Scientist: The target is the autoproteolytic subunit of a translesion error-prone DNA polymerase V from Marinobacter, possibly just one domain of it: IEKTLDLNELCIEHPAATFFVRVQGESMIEAGIFPDDVLVVDRSLRAGHGDIIIASLRSEMTVKQLHLTPPPVRLLPRNPAFAPIVLGEDDVLEVFGVVTNVVRSLRRGGKA
The starting binder is a nanobody, with residues numbered straight along the chain: QVQLVESGGGLVQAGGSLRLSCAASGFSISDYYMYWYRQAPGKEREWVAAINPNGTDTRYADSVKGRFTISRDNAKNTVYLQMNSLKPEDTAVYYCNVALLDSLGKIRYYWGQGTQVTVSA

A model of the two together, with the target as the first chain:
């Protein structure tokens, strides 16, 4: 290893457009996203098919995989216990950003 | 103002061809998946074809595979549907559609007014 890695350099491409969200659910566990993980979210990126996004649908905030093709447009969980959320013709999906990284503490400890 | 305007529909004999166009205004199609749907009399609107932003991934409903080709010209802000080997079952109003991210960060569907395609036996 010739140099020390900086987590900000590794994960944050657009600092002014990046925010962090702590995960509070299990809908994405098959994508490797678990409760208490911290998601790195970039609001400057254009969400595309297959991206994991932070979004609101019908006043419900969620982390899901965006599915644009083939239609219908839907938000996919990555956990078989959860159902896809279909974007109906009159729905409005509010995208807050694209999840680019997951940061997970492997050391179980109390907050401090 | 977002608008989608379809054209190129008409009456055609079975086995014939038509090329539909969808001219978009109020946004650039270069950033978006674009879709064609159709609605036959007495039926629900059904998906026909989809194309990704740069045109490298096209998808089709099973009923039209091999006969219809979706394409795009991003410089002209226009999507096309080439319909070959037309059948009476293809008779429908054809709609252009986008799920568009607006300046407020919201995704919603936009639809054109539609263009009538009628295929006679």
């Amino acid at each position: 290893i010739e140099k020390t890695l900086d987590l900000n350099e590794l994960c944050i491409e657009h600092p002014a457009a990046t925010f962090f969200v702590r995960v509070q659910g299990e809908s994405m566990i098959e994508a490797g996203i678990f409760p208490d993980d911290v998601l790195v979210v970039d609001r400057s990126l254009r969400a595309g098919h297959g991206d994991i996004i932070i979004a609101s649908l019908r006043s419900e905030m969620t982390v899901k995989q965006l599915h644009l093709t083939p239609p219908p447009v839907r938000l996919l969980p990555r956990n078989p216990a959860f159902a896809p959320i279909v974007l109906g013709e009159d729905d409005v999906l509010e995208v807050f950003g694209v999840v680019t990284n997951v940061v997970r503490s492997l050391r179980r400890g109390g907050k401090a | 103002q977002v608008q989608l305007v379809e054209s190129g529909g008409g009456l055609v004999q079975a086995g014939g061809s038509l090329r539909l166009s969808c001219a978009a205004s109020g946004f650039s199609i270069s950033d978006y998946y674009m879709y064609w749907y159709r609605q036959a009399p007495g039926k629900e609107r059904e998906w026909v074809a989809a194309i990704n932003p740069n045109g490298t991934d096209t998808r089709y409903a099973d009923s039209v595979k091999g006969r219809f080709t979706i394409s795009r010209d991003n410089a002209k802000n226009t999507v096309y549907l080439q319909m070959n080997s037309l059948k009476p079952e293809d008779t429908a109003v054809y709609y252009c559609n986008v799920a568009l991210l607006d300046s407020l960060g919201k995704i919603r569907y936009y639809w054109g007014q539609g263009t009538q395609v009628t295929v006679s036996a």
Where on the target does it sit, and what holds it there?

Colleague: It sits on a surface built from strand residues His49, Leu66, Leu93, Glu94 and Val95, and from loops that include Arg46, Ala47, Leu68, Thr69, Pro70, Pro71, Val73, Leu87 to Glu89, Asp91 and Val92. That makes it largely greasy, with charge at Arg46, Glu89 and Glu94. Keep in mind that every structure and every verdict here is a model's prediction; nothing has been measured at the bench.

In the starting pose, the binder's CDR1 covers one side: Asp31 and Tyr32 lie against target Arg46, Tyr33 against His49, Leu68 and Thr69, and Tyr35 against Pro71, with its side chain hydrogen-bonded to the backbone of Leu68. Framework Trp47 rests on the two prolines. CDR3 runs beside the target's strand: Gly105 and Ile107 pair backbone to backbone with Val95 and Leu93, Lys106 forms a salt bridge with Glu94, and Tyr109 reaches Val73 and Leu87 to Glu89.

Scientist: Take step one, Leu101 to Lys in CDR3. What is the expected binding outcome?

Colleague: Probably diminished binding, so the starting design stays the current lead. Leu101 has only a glancing contact with target Arg46. With Lys there, the model finds no placement it can trust, so there are no new contacts to read. A likely reason is charge: Lys brings a positive group close to the positive Arg46.

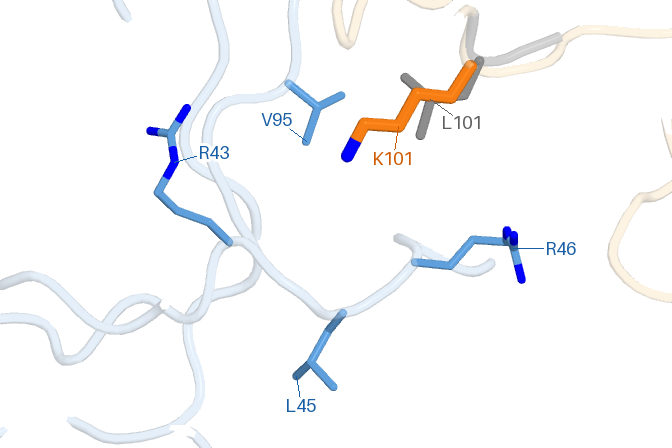
Close-up of Leu101 to Lys, old side chain gray and new one orange, with target residues Arg43, Leu45, Arg46 and Val95 in blue. Dashes in these pictures mark polar contacts in a single prediction; the discussion ignores those that don't recur across predictions.

Scientist: The next step pairs two CDR1 edits, Asp31 to Ile and Tyr33 to Val. Choose one label: beneficial, detrimental or neutral.

Colleague: Detrimental, by the prediction, and neither edit is kept. Before the change, Asp31 hydrogen-bonds to Arg46 through its backbone and lies against it, while Tyr33 covers His49, Leu68 and Thr69. Afterwards the complex has no reliable pose. Val is much smaller than Tyr and Ile gives up a negative charge near Arg46, so either could plausibly hurt, but the pair can't be separated.

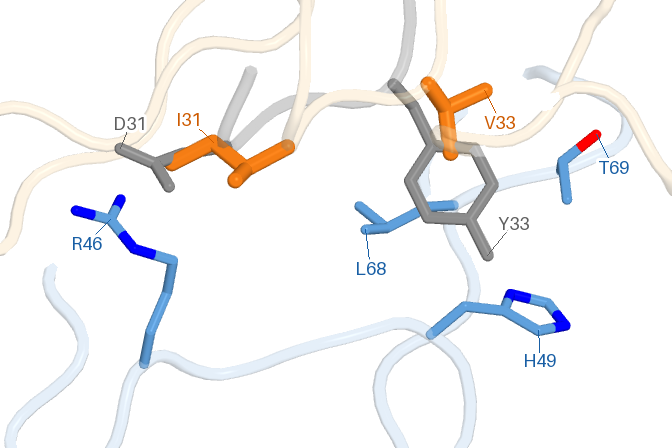
Close-up of Tyr33 to Val and Asp31 to Ile, with target residues Arg46, His49, Leu68 and Thr69.

Scientist: Now two CDR3 edits, Ala99 to Val and Gly105 to Arg. Could I trouble you to assess whether they turn this into a better or a worse binder?

Colleague: A better binder, as modelled, and both edits go into the current lead. Ala99 only grazes target Val73; Val99 makes proper contact with it, which suits a larger greasy side chain beside another. Arg105 keeps the backbone pairing with Val95 that Gly105 has, and its side chain adds a hydrogen bond to the backbone of Arg43. The gain belongs to the pair, since neither edit is tested alone.

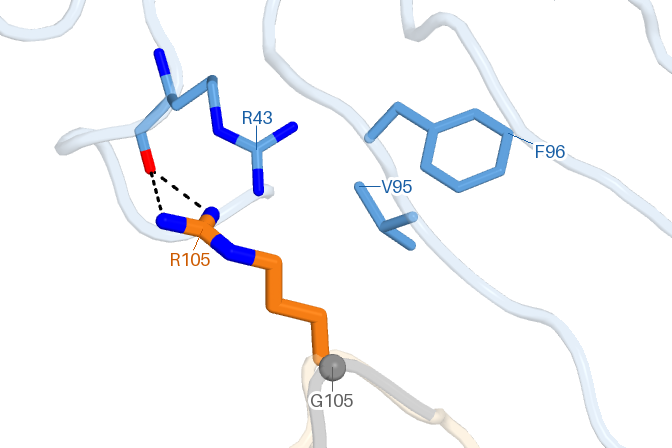
Close-up of Gly105 to Arg, with target residues Arg43, Val95 and Phe96.

Scientist: From that lead, Tyr33 to His in CDR1 together with Arg105 back to Gly. Would you expect this to loosen the binder's hold on the target?

Colleague: No, the prediction is that it tightens it. The current lead now carries His33, Val99 and Gly105. His33 still covers Leu68 and Thr69 but no longer His49. Gly105 gives up the Arg43 contacts and keeps the backbone pairing with Val95. On paper that is a loss of contacts, so they don't explain the gain. It does suggest the Arg43 contacts aren't essential.

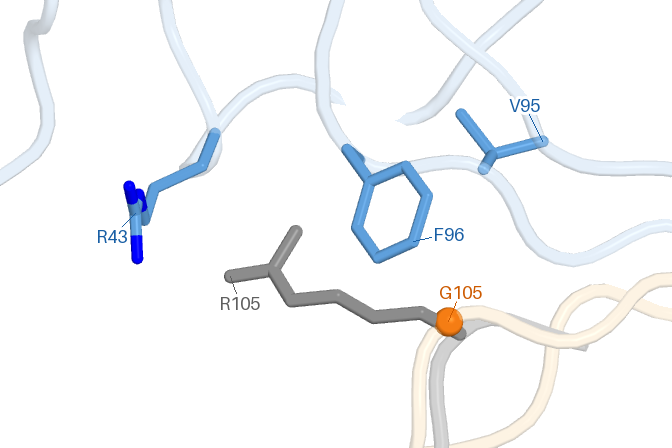
Close-up of Arg105 to Gly, with target residues Arg43, Val95 and Phe96.

Scientist: Lys106 to Arg, in CDR3. Is it an upgrade over the current lead for binding?

Colleague: No, it's a predicted sideways move, and Lys106 stays. Both side chains lie against target Val92 and Glu94. Both are long and positively charged, which probably explains why the swap makes so little difference next to an acidic residue.

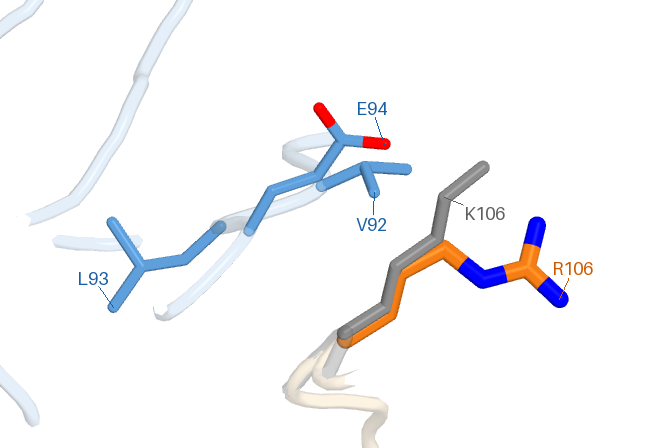
Close-up of Lys106 to Arg, with target residues Val92, Leu93 and Glu94.

Scientist: One residue along, Ile107 to Asp. What is the expected binding outcome?

Colleague: Probably much diminished binding, so Ile107 stays. Ile107 sits against Leu93, with Leu66 and Val95 close by. With Asp, no dependable pose remains. The likely reason is that a charged, water-loving side chain is badly matched to this greasy patch.

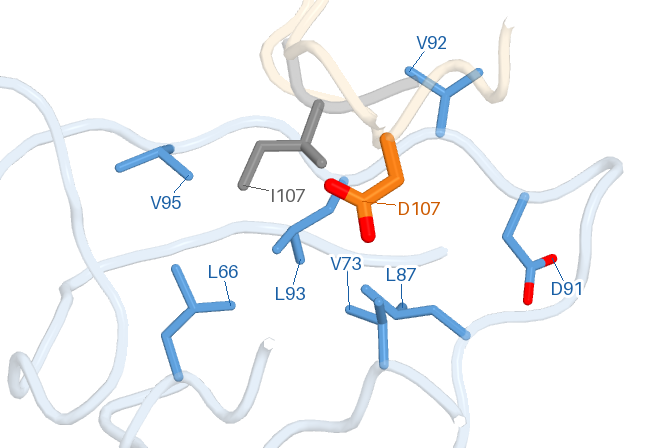
Close-up of Ile107 to Asp, laid onto the earlier design's pose, with target residues Leu66, Val73, Leu87, Asp91, Val92, Leu93 and Val95.

Scientist: Then Tyr35 to Arg in CDR1 with Ile107 to Tyr in CDR3. Beneficial, detrimental or neutral?

Colleague: Detrimental, the model says, and the lead is unchanged. Arg35 keeps the hydrogen bond to the backbone of Leu68 but loses Tyr35's contact with Pro71. Tyr107, by contrast, gains: it touches Ala47, Leu66, Leu93 and Val95, and hydrogen-bonds to the backbone of Ala47. Elsewhere, His33 comes away from Leu68, Trp47 from Pro70, and Tyr32 loses a hydrogen bond to Arg46. Those losses fit the poorer result, but which edit causes them is unresolved.

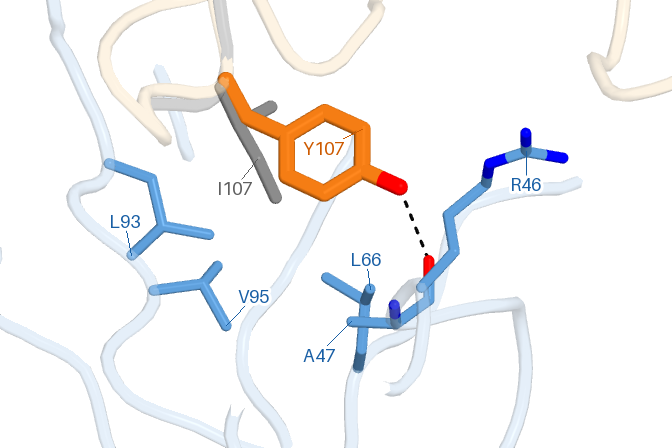
Close-up of Ile107 to Tyr, with target residues Arg46, Ala47, Leu66, Leu93 and Val95.

Scientist: Leu104 to Thr, also in CDR3. Does it make a better or a worse binder?

Colleague: Neither; it is predicted to stay comparable, and Leu104 is retained. Leu104 has no more than a marginal contact with Glu94, and Thr104 has no lasting contact with the target at all. With so little at stake there, a neutral result is unsurprising.

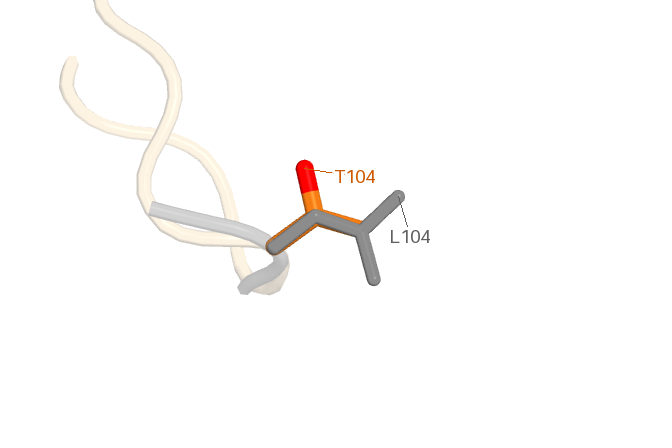
Close-up of Leu104 to Thr, with no target residue close enough to be drawn.

Scientist: Tyr35 to Trp, this time alone. Would you expect it to loosen the hold on the target?

Colleague: Yes, it loosens it considerably in the prediction, so Tyr35 stays. Tyr35 does two jobs, resting on Pro71 and hydrogen-bonding through its side chain to the backbone of Leu68. With Trp, the model can't place the complex convincingly. Trp is also aromatic, so aromaticity alone isn't enough; its extra bulk and missing hydroxyl are the probable problem.

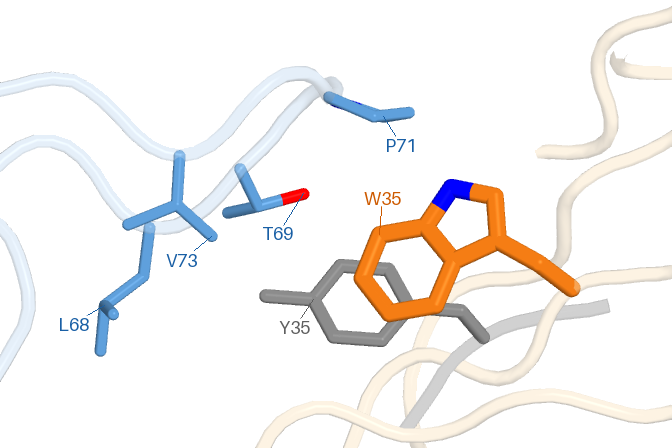
Close-up of Tyr35 to Trp, with target residues Leu68, Thr69, Pro71 and Val73.

Scientist: His33 back to Tyr, plus Tyr109 to Leu in CDR3. Is that an upgrade over the current lead?

Colleague: No, it's a large predicted downgrade, and both residues stay as they were. In the lead, His33 covers Leu68 and Thr69, while Tyr109 lies on Gly88 and Glu89 and hydrogen-bonds to the backbone of Leu87. The double variant has no pose worth interpreting. Leu can't replace the hydrogen bond from Tyr's side chain, which may matter, but this step alone can't say which edit does the damage.

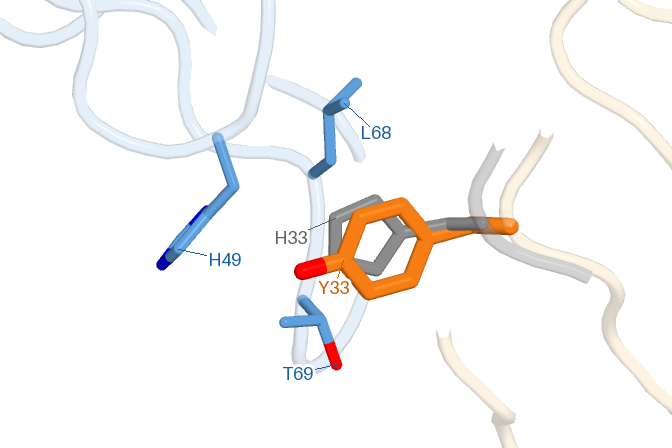
Close-up of His33 to Tyr, with target residues His49, Leu68 and Thr69.

Scientist: Tyr35 to Gly with Lys106 to Gly. What is the expected binding outcome?

Colleague: Probably far weaker binding, and neither edit is carried forward. Gly35 has no stable contact with the target, so the Pro71 contact and the Leu68 hydrogen bond both go. Gly106 keeps only faint contact around Val92 to Glu94. There are gains elsewhere, including a salt bridge from the binder's Arg45 to Glu89, but Asp31 loses its salt bridge with Arg46. Removing two working side chains at once is the likely reason, with the blame unshared by any single test.

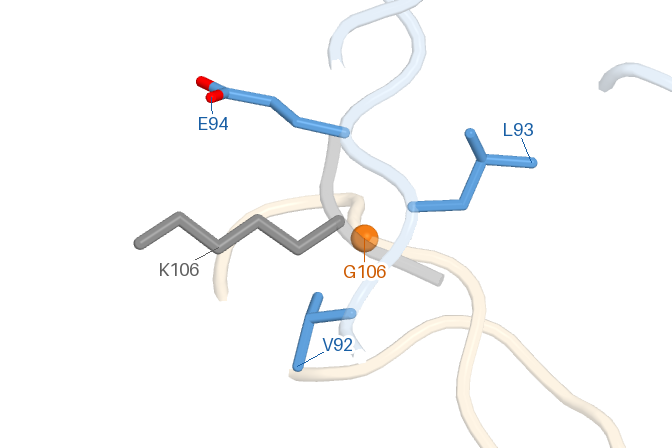
Close-up of Lys106 to Gly, with target residues Val92, Leu93 and Glu94.

Scientist: Tyr109 to Leu by itself, then. Choose a label.

Colleague: Detrimental, and strongly so in the prediction; Tyr109 stays. Again no credible pose is left to replace the contacts with Gly88 and Glu89 and the hydrogen bond to Leu87's backbone. So this edit is damaging even with His33 in place. Leu is greasy but smaller and can't make that side-chain hydrogen bond, a plausible cause.

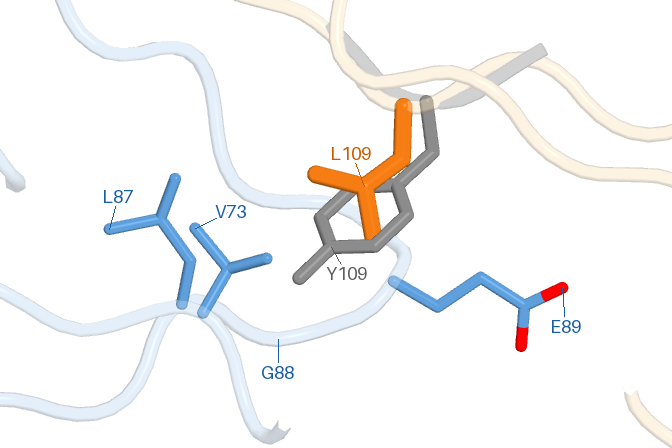
Close-up of Tyr109 to Leu, with target residues Val73, Leu87, Gly88 and Glu89.

Scientist: Ala50 to Thr, in CDR2. A better or a worse binder?

Colleague: A worse binder, as computed, so Ala50 remains. Ala50 has just a light touch on Thr69, and Thr50 has no steady contact. The larger changes are elsewhere: Trp47 comes off both prolines and His33 off Leu68, while Val99, Leu101 and Ile107 pick up contacts with Val73, Ala47 and Leu68. The lost packing fits the verdict, though the contacts don't show why Thr50 would cause it.

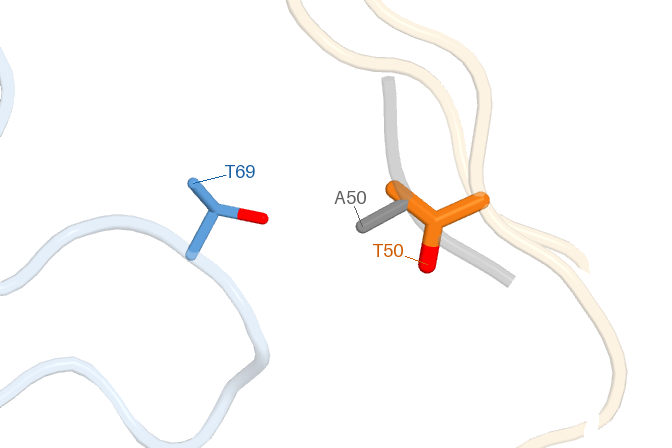
Close-up of Ala50 to Thr, with target residue Thr69.

Scientist: Ile107 to Met. Would you expect it to loosen the hold?

Colleague: No, it is predicted to tighten it by a wide margin, and Met107 joins His33 and Val99 in the current lead. Ile107 touches only Leu93 in the previous lead. Met107 reaches Leu66, Leu93 and Val95, and its backbone pairs with that of Leu93. Tyr32 loses a hydrogen bond to Arg46, evidently an affordable cost. Met's longer, flexible, greasy side chain probably fills this patch better.

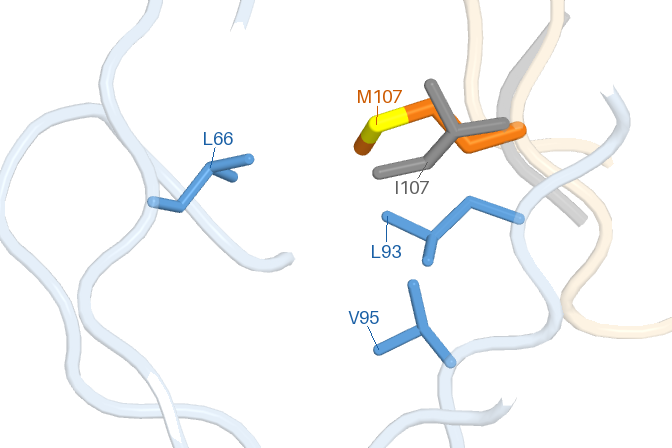
Close-up of Ile107 to Met, with target residues Leu66, Leu93 and Val95.

Scientist: On that lead, Asp57 to Gln in CDR2 and Leu101 to Phe in CDR3. Is the pair an upgrade?

Colleague: No, it's a predicted downgrade, and both edits are dropped. Phe101 touches the same residues as Leu101, Arg46 and Val95. Gln57 loses Asp57's slight contact with Thr69. More notably, Gly105 loses its backbone pairing with Val95, which may be what costs the design, perhaps because Phe is bulkier. The two edits remain entangled.

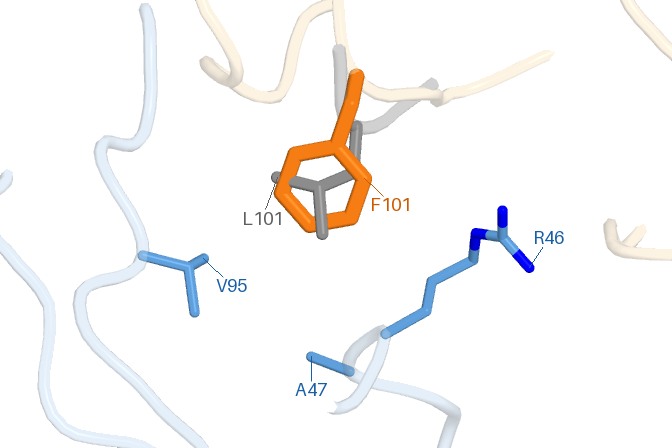
Close-up of Leu101 to Phe, with target residues Arg46, Ala47 and Val95.

Scientist: Tyr109 to Leu again, now with Met107 present. What is the expected binding outcome?

Colleague: Probably diminished binding, a plain loss, so Tyr109 is kept. This time there is a pose to read. Tyr109 covers Val73, Leu87, Gly88 and Glu89 and hydrogen-bonds to Leu87's backbone; Leu109 touches Leu87 alone. The smaller side chain without a hydroxyl leaves much of that surface uncovered, the same inference as before.

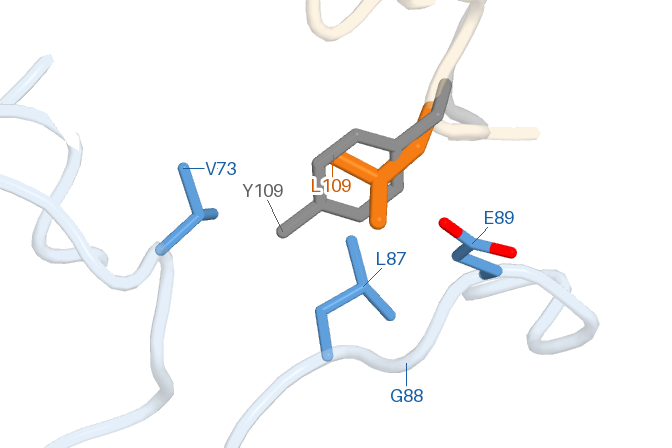
Close-up of Tyr109 to Leu in the Met107 background, with target residues Val73, Leu87, Gly88 and Glu89.

Scientist: And Asp31 to Arg, in CDR1: beneficial, detrimental or neutral?

Colleague: Neutral, by the prediction, and Asp31 stays. Asp31 forms a salt bridge with Arg46. Arg31 puts like charge near it, which should be unfavorable, yet it still lies against Arg46 and gains a hydrogen bond to it through its backbone. That may offset the lost salt bridge, though the contacts don't settle it.

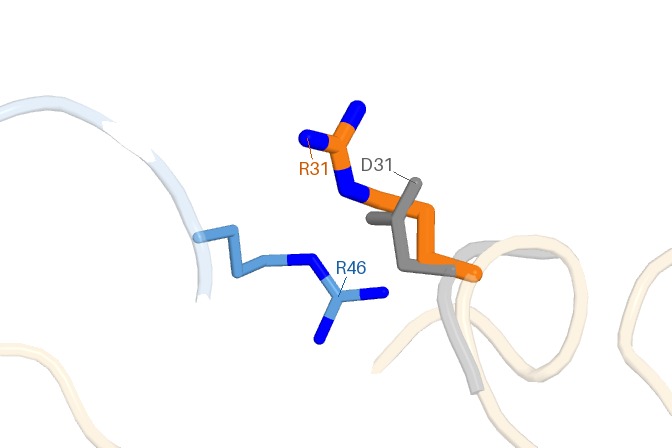
Close-up of Asp31 to Arg, with target residue Arg46.

Scientist: So which design finishes on top?

Colleague: The lead from the Ile107 to Met step. It differs from the start by Tyr33 to His, Ala99 to Val and Ile107 to Met, and is predicted to bind far better than the start, with a confidently modelled interface.
The final sequence is QVQLVESGGGLVQAGGSLRLSCAASGFSISDYHMYWYRQAPGKEREWVAAINPNGTDTRYADSVKGRFTISRDNAKNTVYLQMNSLKPEDTAVYYCNVVLLDSLGKMRYYWGQGTQVTVSA

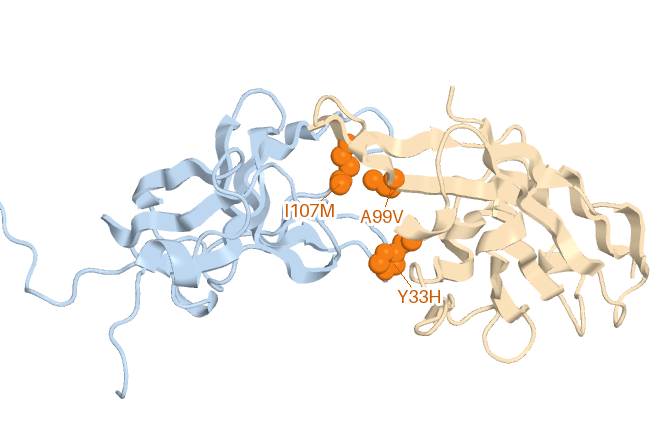
The whole final complex, target pale blue and binder pale orange, with the side chains that differ from the start as orange spheres.

Scientist: What does this target want from a binder, then?

Colleague: The predictions favor a greasy, flexible side chain at 107, set against Leu66, Leu93 and Val95. Met is best there, Ile is workable and Asp is to be avoided; Tyr is unresolved, having been tried only alongside Arg35. They favor Tyr at 109, where Leu loses in both backgrounds, and Tyr at 35, where Trp fails alone and Arg and Gly fail in company. Both tyrosines combine packing with a side-chain hydrogen bond to the target's backbone.

At 106, facing Glu94, a long positive side chain suits, Lys or Arg alike. At 101, Leu is the safe choice: Lys does worse near Arg46, and Phe does worse in a pair. Position 31 accepts Asp or Arg, and 104 accepts Leu or Thr. Ala50 is best left alone.

His33 and Val99 belong to the best design, but each arrived with another edit, so their separate worth is uncertain. Gly105 is enough to pair with Val95, and the predictions favor protecting that strand pairing along with Trp47's cover over Pro70 and Pro71.